# Designing a helical minibinder against MazF

A lysine sits on a loop of the mRNA interferase MazF from Bacillaceae, offering a positive charge beside a site rich in phenylalanine, leucine and isoleucine. The binder facing it has 73 residues. Every structure and binding outcome here is computed, and none is measured.

Target sequence: MTSHIPEKGDLAFLDFNPQSGVEQAGHRPCLVLTPSSFNAATGLAFVCPIRSRSHGWPFEVELLEELAIEGYILTDQIKSLDWKARNLRVKGQASESVMQECFDKIHTFL

Starting binder: MSELSEERRNQILIAIAIIEIDELYEQNGLSEEEVAKALVKILKRMAKNNPEAKQLLKLLGKSEEFRKYIEEV

Computed backbone of the complex, before any changes:
Amino acid sequence: MTSHIPEKGDLAFLDFNPQSGVEQAGHRPCLVLTPSSFNAATGLAFVCPIRSRSHGWPFEVELLEELAIEGYILTDQIKSLDWKARNLRVKGQASESVMQECFDKIHTFL
Amino acid sequence: MSELSEERRNQILIAIAIIEIDELYEQNGLSEEEVAKALVKILKRMAKNNPEAKQLLKLLGKSEEFRKYIEEV
């Protein structure tokens, strides 16, 4: 059995719970923001959703190094999720430049 | 425009704290121990008025990896 703990920078799919009231339904792509030590210890991961379409918002980050996931990372839509319960599946890794851009935009929320 | 709930704002603040500590790890060459201690310290400060941070501390206290850095309660 291969169990994978989400790692900072993972581009993954996970199942959103439509009944929670704050999450979108279905299998959705996301970017993992929190390091694996945090994710393992808590059973949670903070993620940004990824959408296929740009709306021109200043908080969107375009995926420049595509593996199996294309689109725009929504840095203002950060949420914590139970990655064990949501069947997280890693498809690739974001570049360091993409991660830095995401972190820069997230810091502007302060 | 989406309205930020108190819960969403609290989660964003926690995410930022975790990200900033991770940046300290990468930028300053901190040890795993130093990173874990810094995370616990920041979350304790946030927990004064952030219920989500309080819950997160309880989860970390159950983890073998972080328990020893929480110094107890």

The binder's first helix lies across the target's F46, I78 and L110 and forms salt bridges with target K8, while its third helix covers target F38, T42 and L44. Each trial is compared with the parent sequence, the best design so far.

## Trial 1: I to A at position 19, E to Q at 26, L to N at 56

This variant is predicted to bind more weakly, and has no reliable placement. In the parent, binder I19 rests on target L33 and F103, E26 pairs with target K8, and L56 covers target F38 and T42. Losing either nonpolar contact or the charge could be responsible.

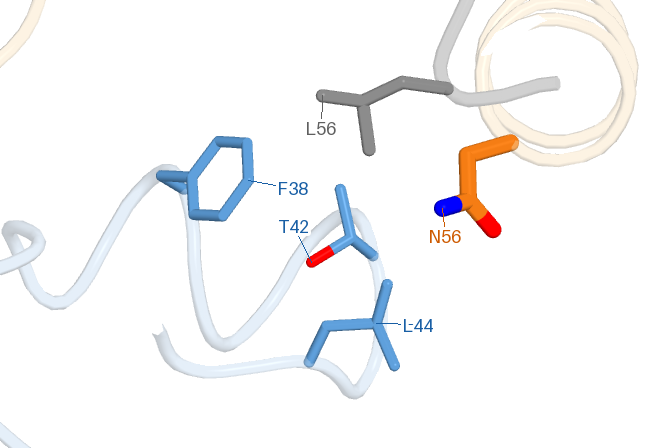
L to N at 56, overlaid on the parent's pose near target F38, T42 and L44, with the old side chain gray, the new orange and the target blue. Here and below, any dashes link polar atoms that lie close in one sampled model; the text goes by what most predictions agree on, which may be fewer bonds.

## Trial 2: E to A at position 23, F to S at 66

Computed binding goes down, and the pose is uncertain. Binder E23 only grazes target F103 in the parent, while F66 leans on target A41. Losing the ring may matter, but neither substitution is tested alone.

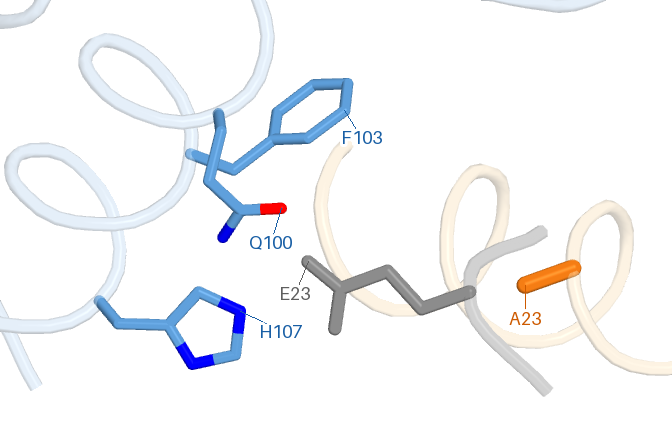
E to A at 23, near target Q100, F103 and H107.

## Trial 3: A to L at position 15, L to D at 39

The result is a poorer predicted binder with no dependable pose. Binder A15 normally fits against target F46 and I78, where leucine may be too bulky. Aspartate also puts a charge where binder L39 brushed target F38.

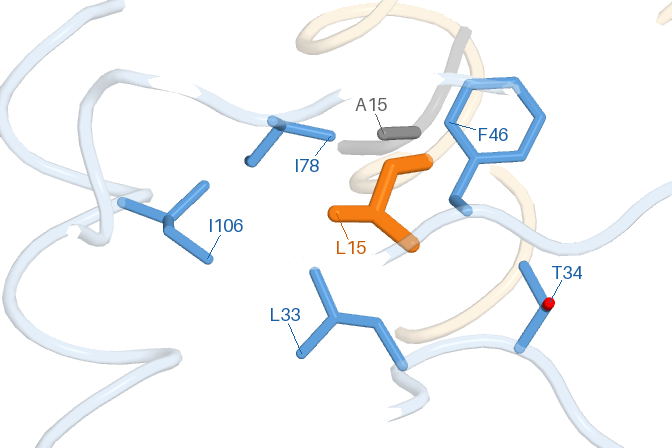
A to L at 15, near target F46, I78 and I106.

## Trial 4: I to Y at position 19, E to D at 23

Predicted binding is weaker, and the binder cannot be placed with confidence. Tyrosine may crowd the space that I19 fills against target L33 and F103, though the shorter acid at 23 could contribute.

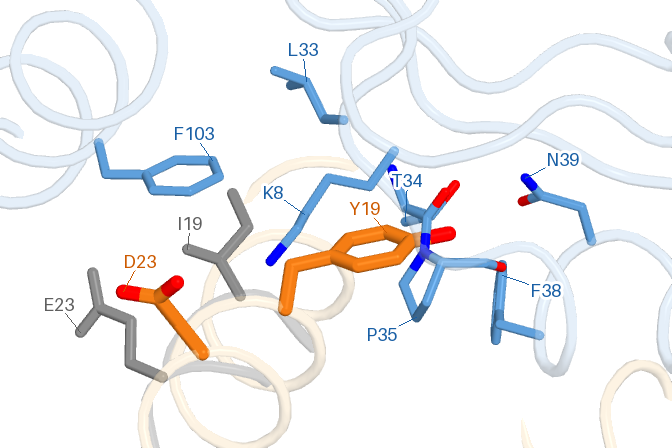
I to Y at 19 and E to D at 23, overlaid on the parent's pose near target K8, L33 and F103.

## Trial 5: L to R at position 13, E to N at 23

Computed binding is about unchanged. Binder R13 touches target L110 as leucine did, and I12 now reaches it too. N23 trades a glancing contact with target F103 for a hydrogen bond to target K8. The parent stays.

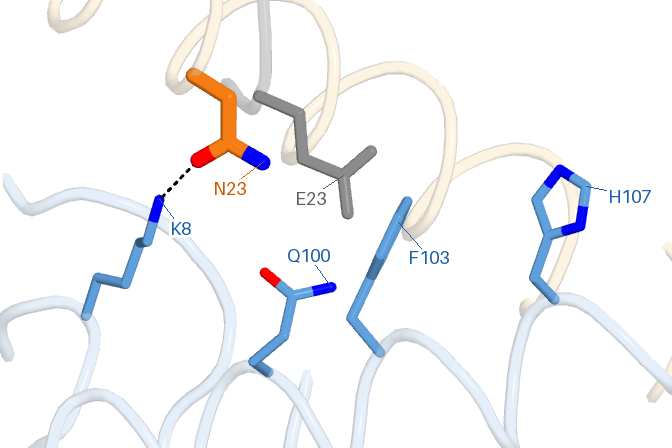
E to N at 23, near target K8, F103 and H107.

## Trial 6: L to F at position 4, E to M at 52

The pair is predicted to bind more tightly and is carried forward. Binder M52 meets target F46, where glutamate made no lasting contact, and its nonpolar chain plausibly suits the ring. Neither residue at 4 holds a steady contact here. Binder R8 gains a hydrogen bond to the backbone of target D76, while L56 leaves target T42.

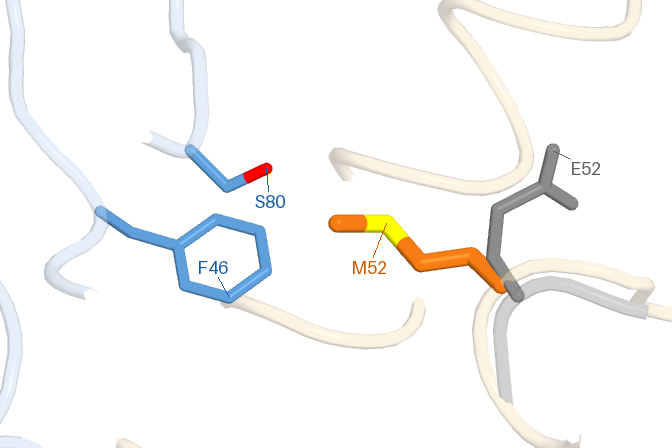
E to M at 52, near target F46 and S80.

## Trial 7: I to V at position 12, E to I at 65

Computed binding goes down. Binder V12 touches target I78 where I12 touched F109, perhaps because valine has less reach. I65 loses glutamate's faint contact with target S37.

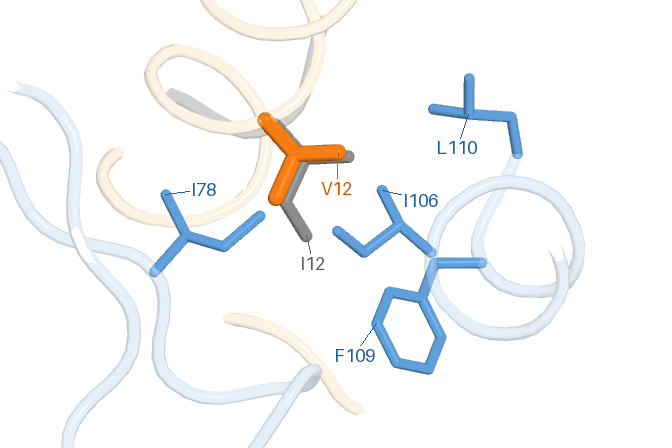
I to V at 12, near target I78, F109 and L110.

## Trial 8: L to V at position 56

This is a better predicted binder and becomes the parent sequence. Valine contacts target F38 as leucine did. Binder Q11 gains hydrogen bonds to target S80, including its backbone, while M52 slips off target F46. A smaller residue that stays nonpolar may let the helices settle differently.

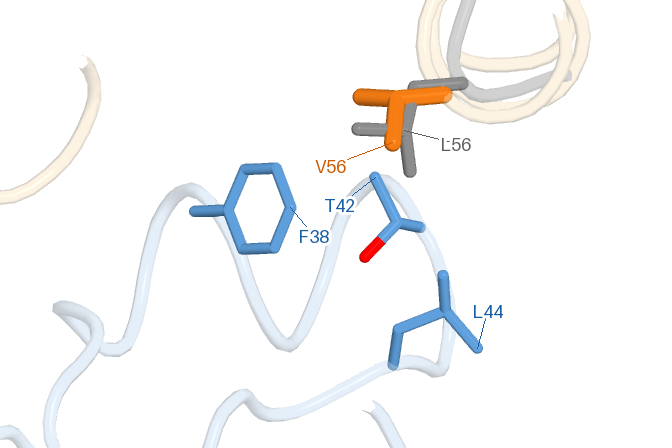
L to V at 56, near target F38, T42 and L44.

## Trial 9: F to L at position 4, I to L at 19, E to Q at 20

Predicted binding is weaker. Binder F4, which now rests on target D76 in the parent, loses that contact as leucine. Q20 touches target H107 without glutamate's hydrogen bond, while L19 keeps target L33 and F103. The cost cannot be assigned to one substitution.

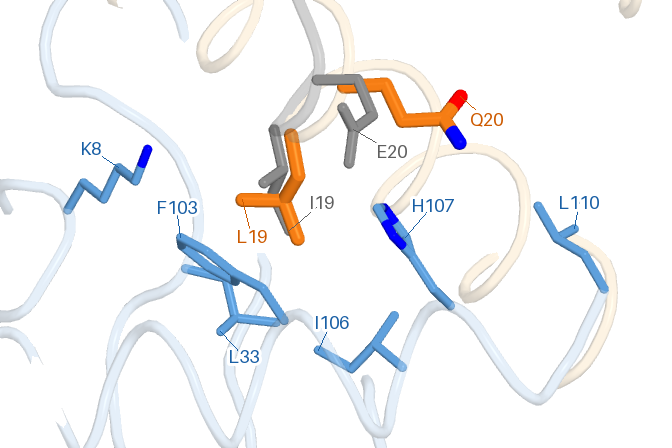
I to L at 19 and E to Q at 20, near target L33, F103 and H107.

## Trial 10: A to G at position 15

Glycine makes a poorer predicted binder. Alanine's methyl group sits against target F46 and I78, whereas glycine only skims F46. Glycine probably leaves a gap and may also loosen the helix.

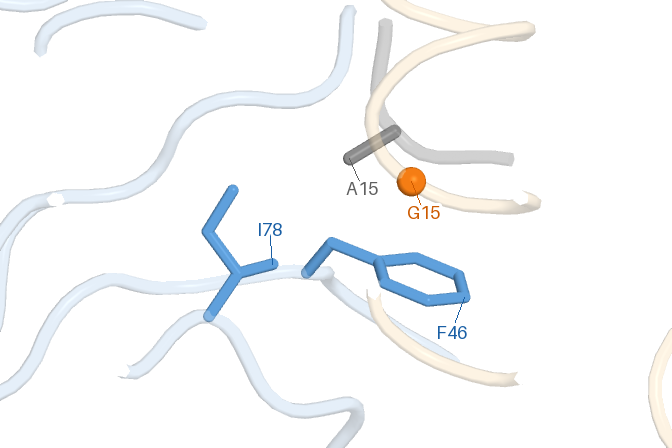
A to G at 15, near target F46 and I78.

## Trial 11: D to S at position 22

Computed binding goes down sharply, leaving no trustworthy pose. Binder D22 forms a salt bridge with target K8 and lies against target P35. Neutral serine cannot supply that charge pairing, the likely cause of the drop.

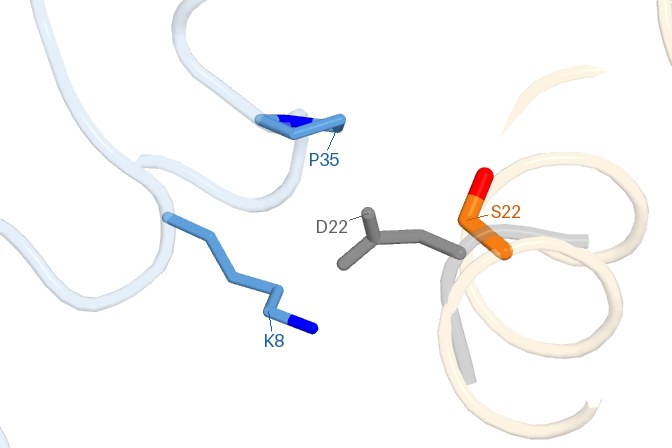
D to S at 22, overlaid on the parent's pose near target K8 and P35.

## Trial 12: R to T at position 8, I to D at 16, S to I at 63

The variant is predicted to bind far more weakly, and its placement is unresolved. In the parent, binder R8 hydrogen-bonds to the backbone of target D76, I16 covers target I106 and L110, and S63 touches target A41. Burying aspartate against nonpolar residues is one plausible cost among the three.

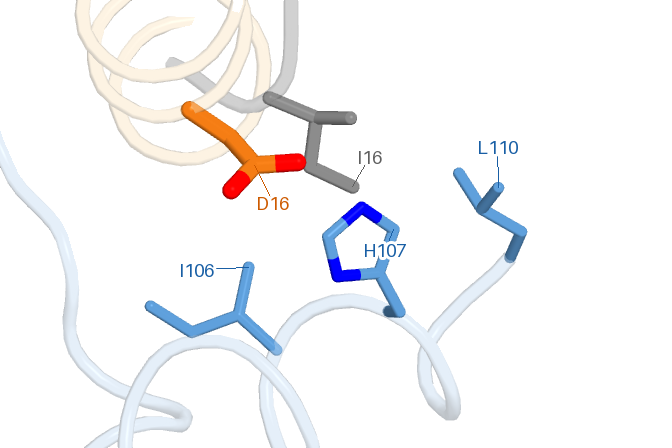
I to D at 16, overlaid on the parent's pose near target I106, H107 and L110.

## Trial 13: L to A at position 13, L to R at 59

Predicted binding is stronger, and both substitutions are kept. Binder R59 retains leucine's contacts with target T42 and L44, adding a hydrogen bond to the T42 backbone and a salt bridge with target D82. Its long stem and charged tip seem to suit this mixed surface, perhaps outweighing A13's reduced contact with target L110.

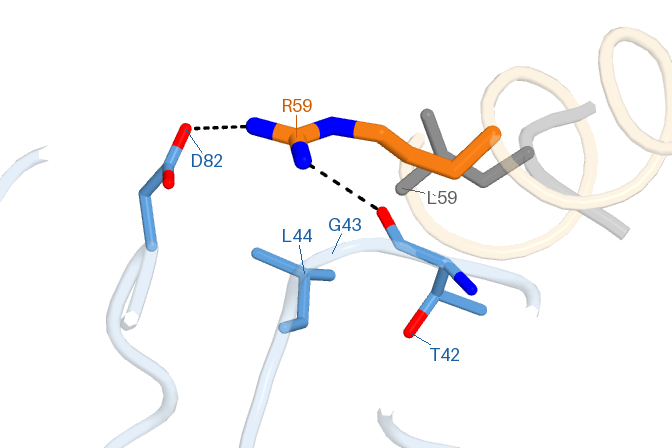
L to R at 59, near target T42, L44 and D82.

## Trial 14: I to T at position 16, F to Y at 66

Computed binding holds roughly level, so the parent stays. Binder T16 keeps target L110 but gives up I106 and H107, and Y66 meets target A41 as phenylalanine did. Position 16 apparently tolerates a smaller, uncharged residue.

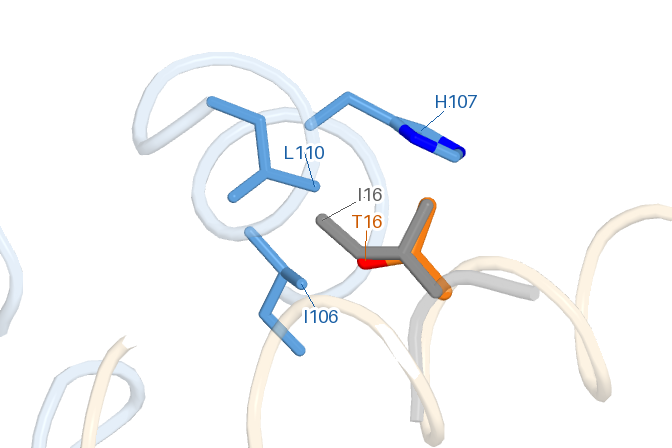
I to T at 16, near target I106, H107 and L110.

## Trial 15: M to S at position 1, I to V at 18

Computed binding goes up, and this becomes the parent sequence. Binder V18 keeps target T34, P35 and F38 but releases F46, which binder Q11 now touches. Binder I16 loses target H107, and position 1 has no steady contact before or after. These contacts do not clearly explain the gain.

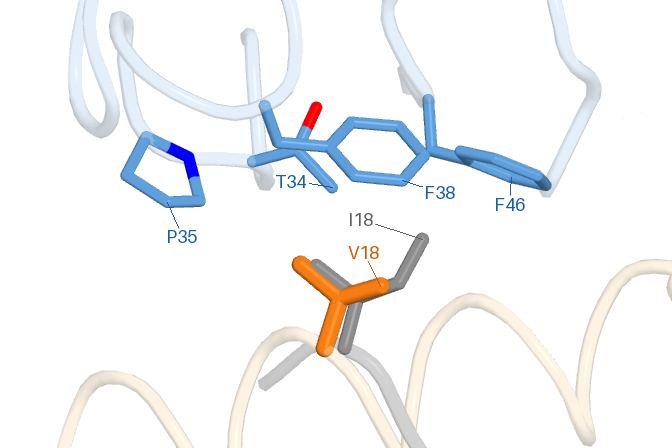
I to V at 18, near target T34, P35, F38 and F46.

## Trial 16: S to P at position 2, I to V at 14, E to S at 65

The variant is predicted to bind more tightly and is kept. Binder P2 lies against target F59 and F109, where serine had no stable contact, and proline's ring may suit these aromatics. V14 retains target F46, and S65 newly grazes target A41. Binder M52 gains target F46 and S80, while Q11 leaves F46 and V18 leaves P35. No single substitution can take the credit.

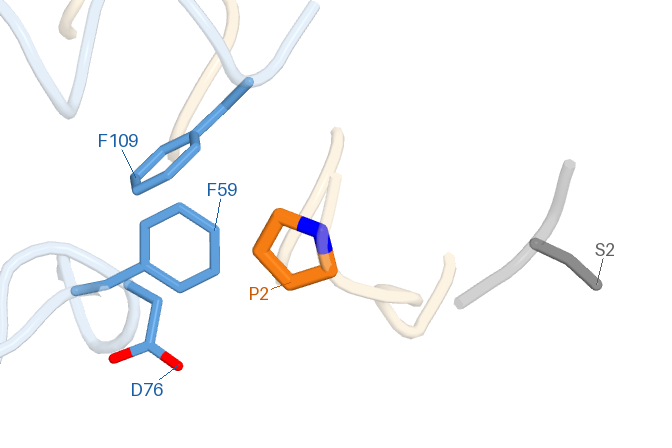
S to P at 2, with the old binder overlaid on the new pose, near target F59, D76 and F109.

## The resulting design

The design from trial 16 is the best overall. It is a far better predicted binder than the start, with a confidently modelled interface.

Final binder: SPEFSEERRNQIAVAIAVIEIDELYEQNGLSEEEVAKALVKILKRMAKNNPMAKQVLKRLGKSESFRKYIEEV

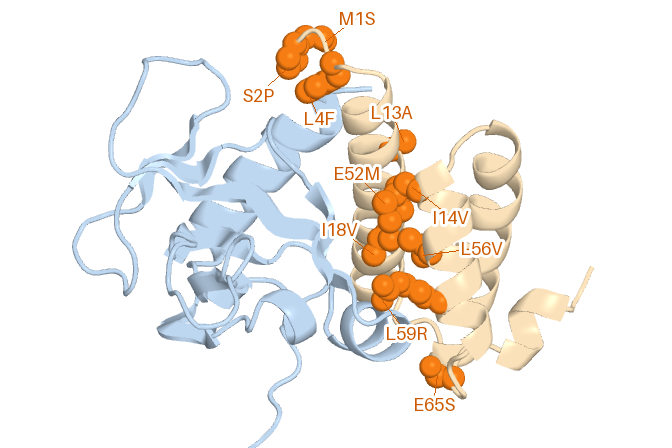
The final complex, with the target pale blue, the binder pale orange and side chains that differ from the start as orange spheres.

## What this target wants

The predictions favor a nonpolar face on the binder's first helix, with I12, V14, A15, I16, V18 and I19 covering the target surface around F38, F46, I78, F103 and L110. Single substitutions support alanine over glycine at 15, valine over leucine at 56 and, most strongly, aspartate over serine at 22, opposite target K8.

Around this core, the favored design places binder E26 by target K8, Q11 by S80, R8 by the backbone of Q77 and I78, and R59 by D82. Binder P2, F4 and M52 extend nonpolar contact to target aromatics, though each arrives with other substitutions.

The clearest things to avoid are serine at 22 and glycine at 15. Combined substitutions also suggest caution with bulk at 15, charge at 16, a polar residue at 56 and replacing isoleucine at 12 or 19.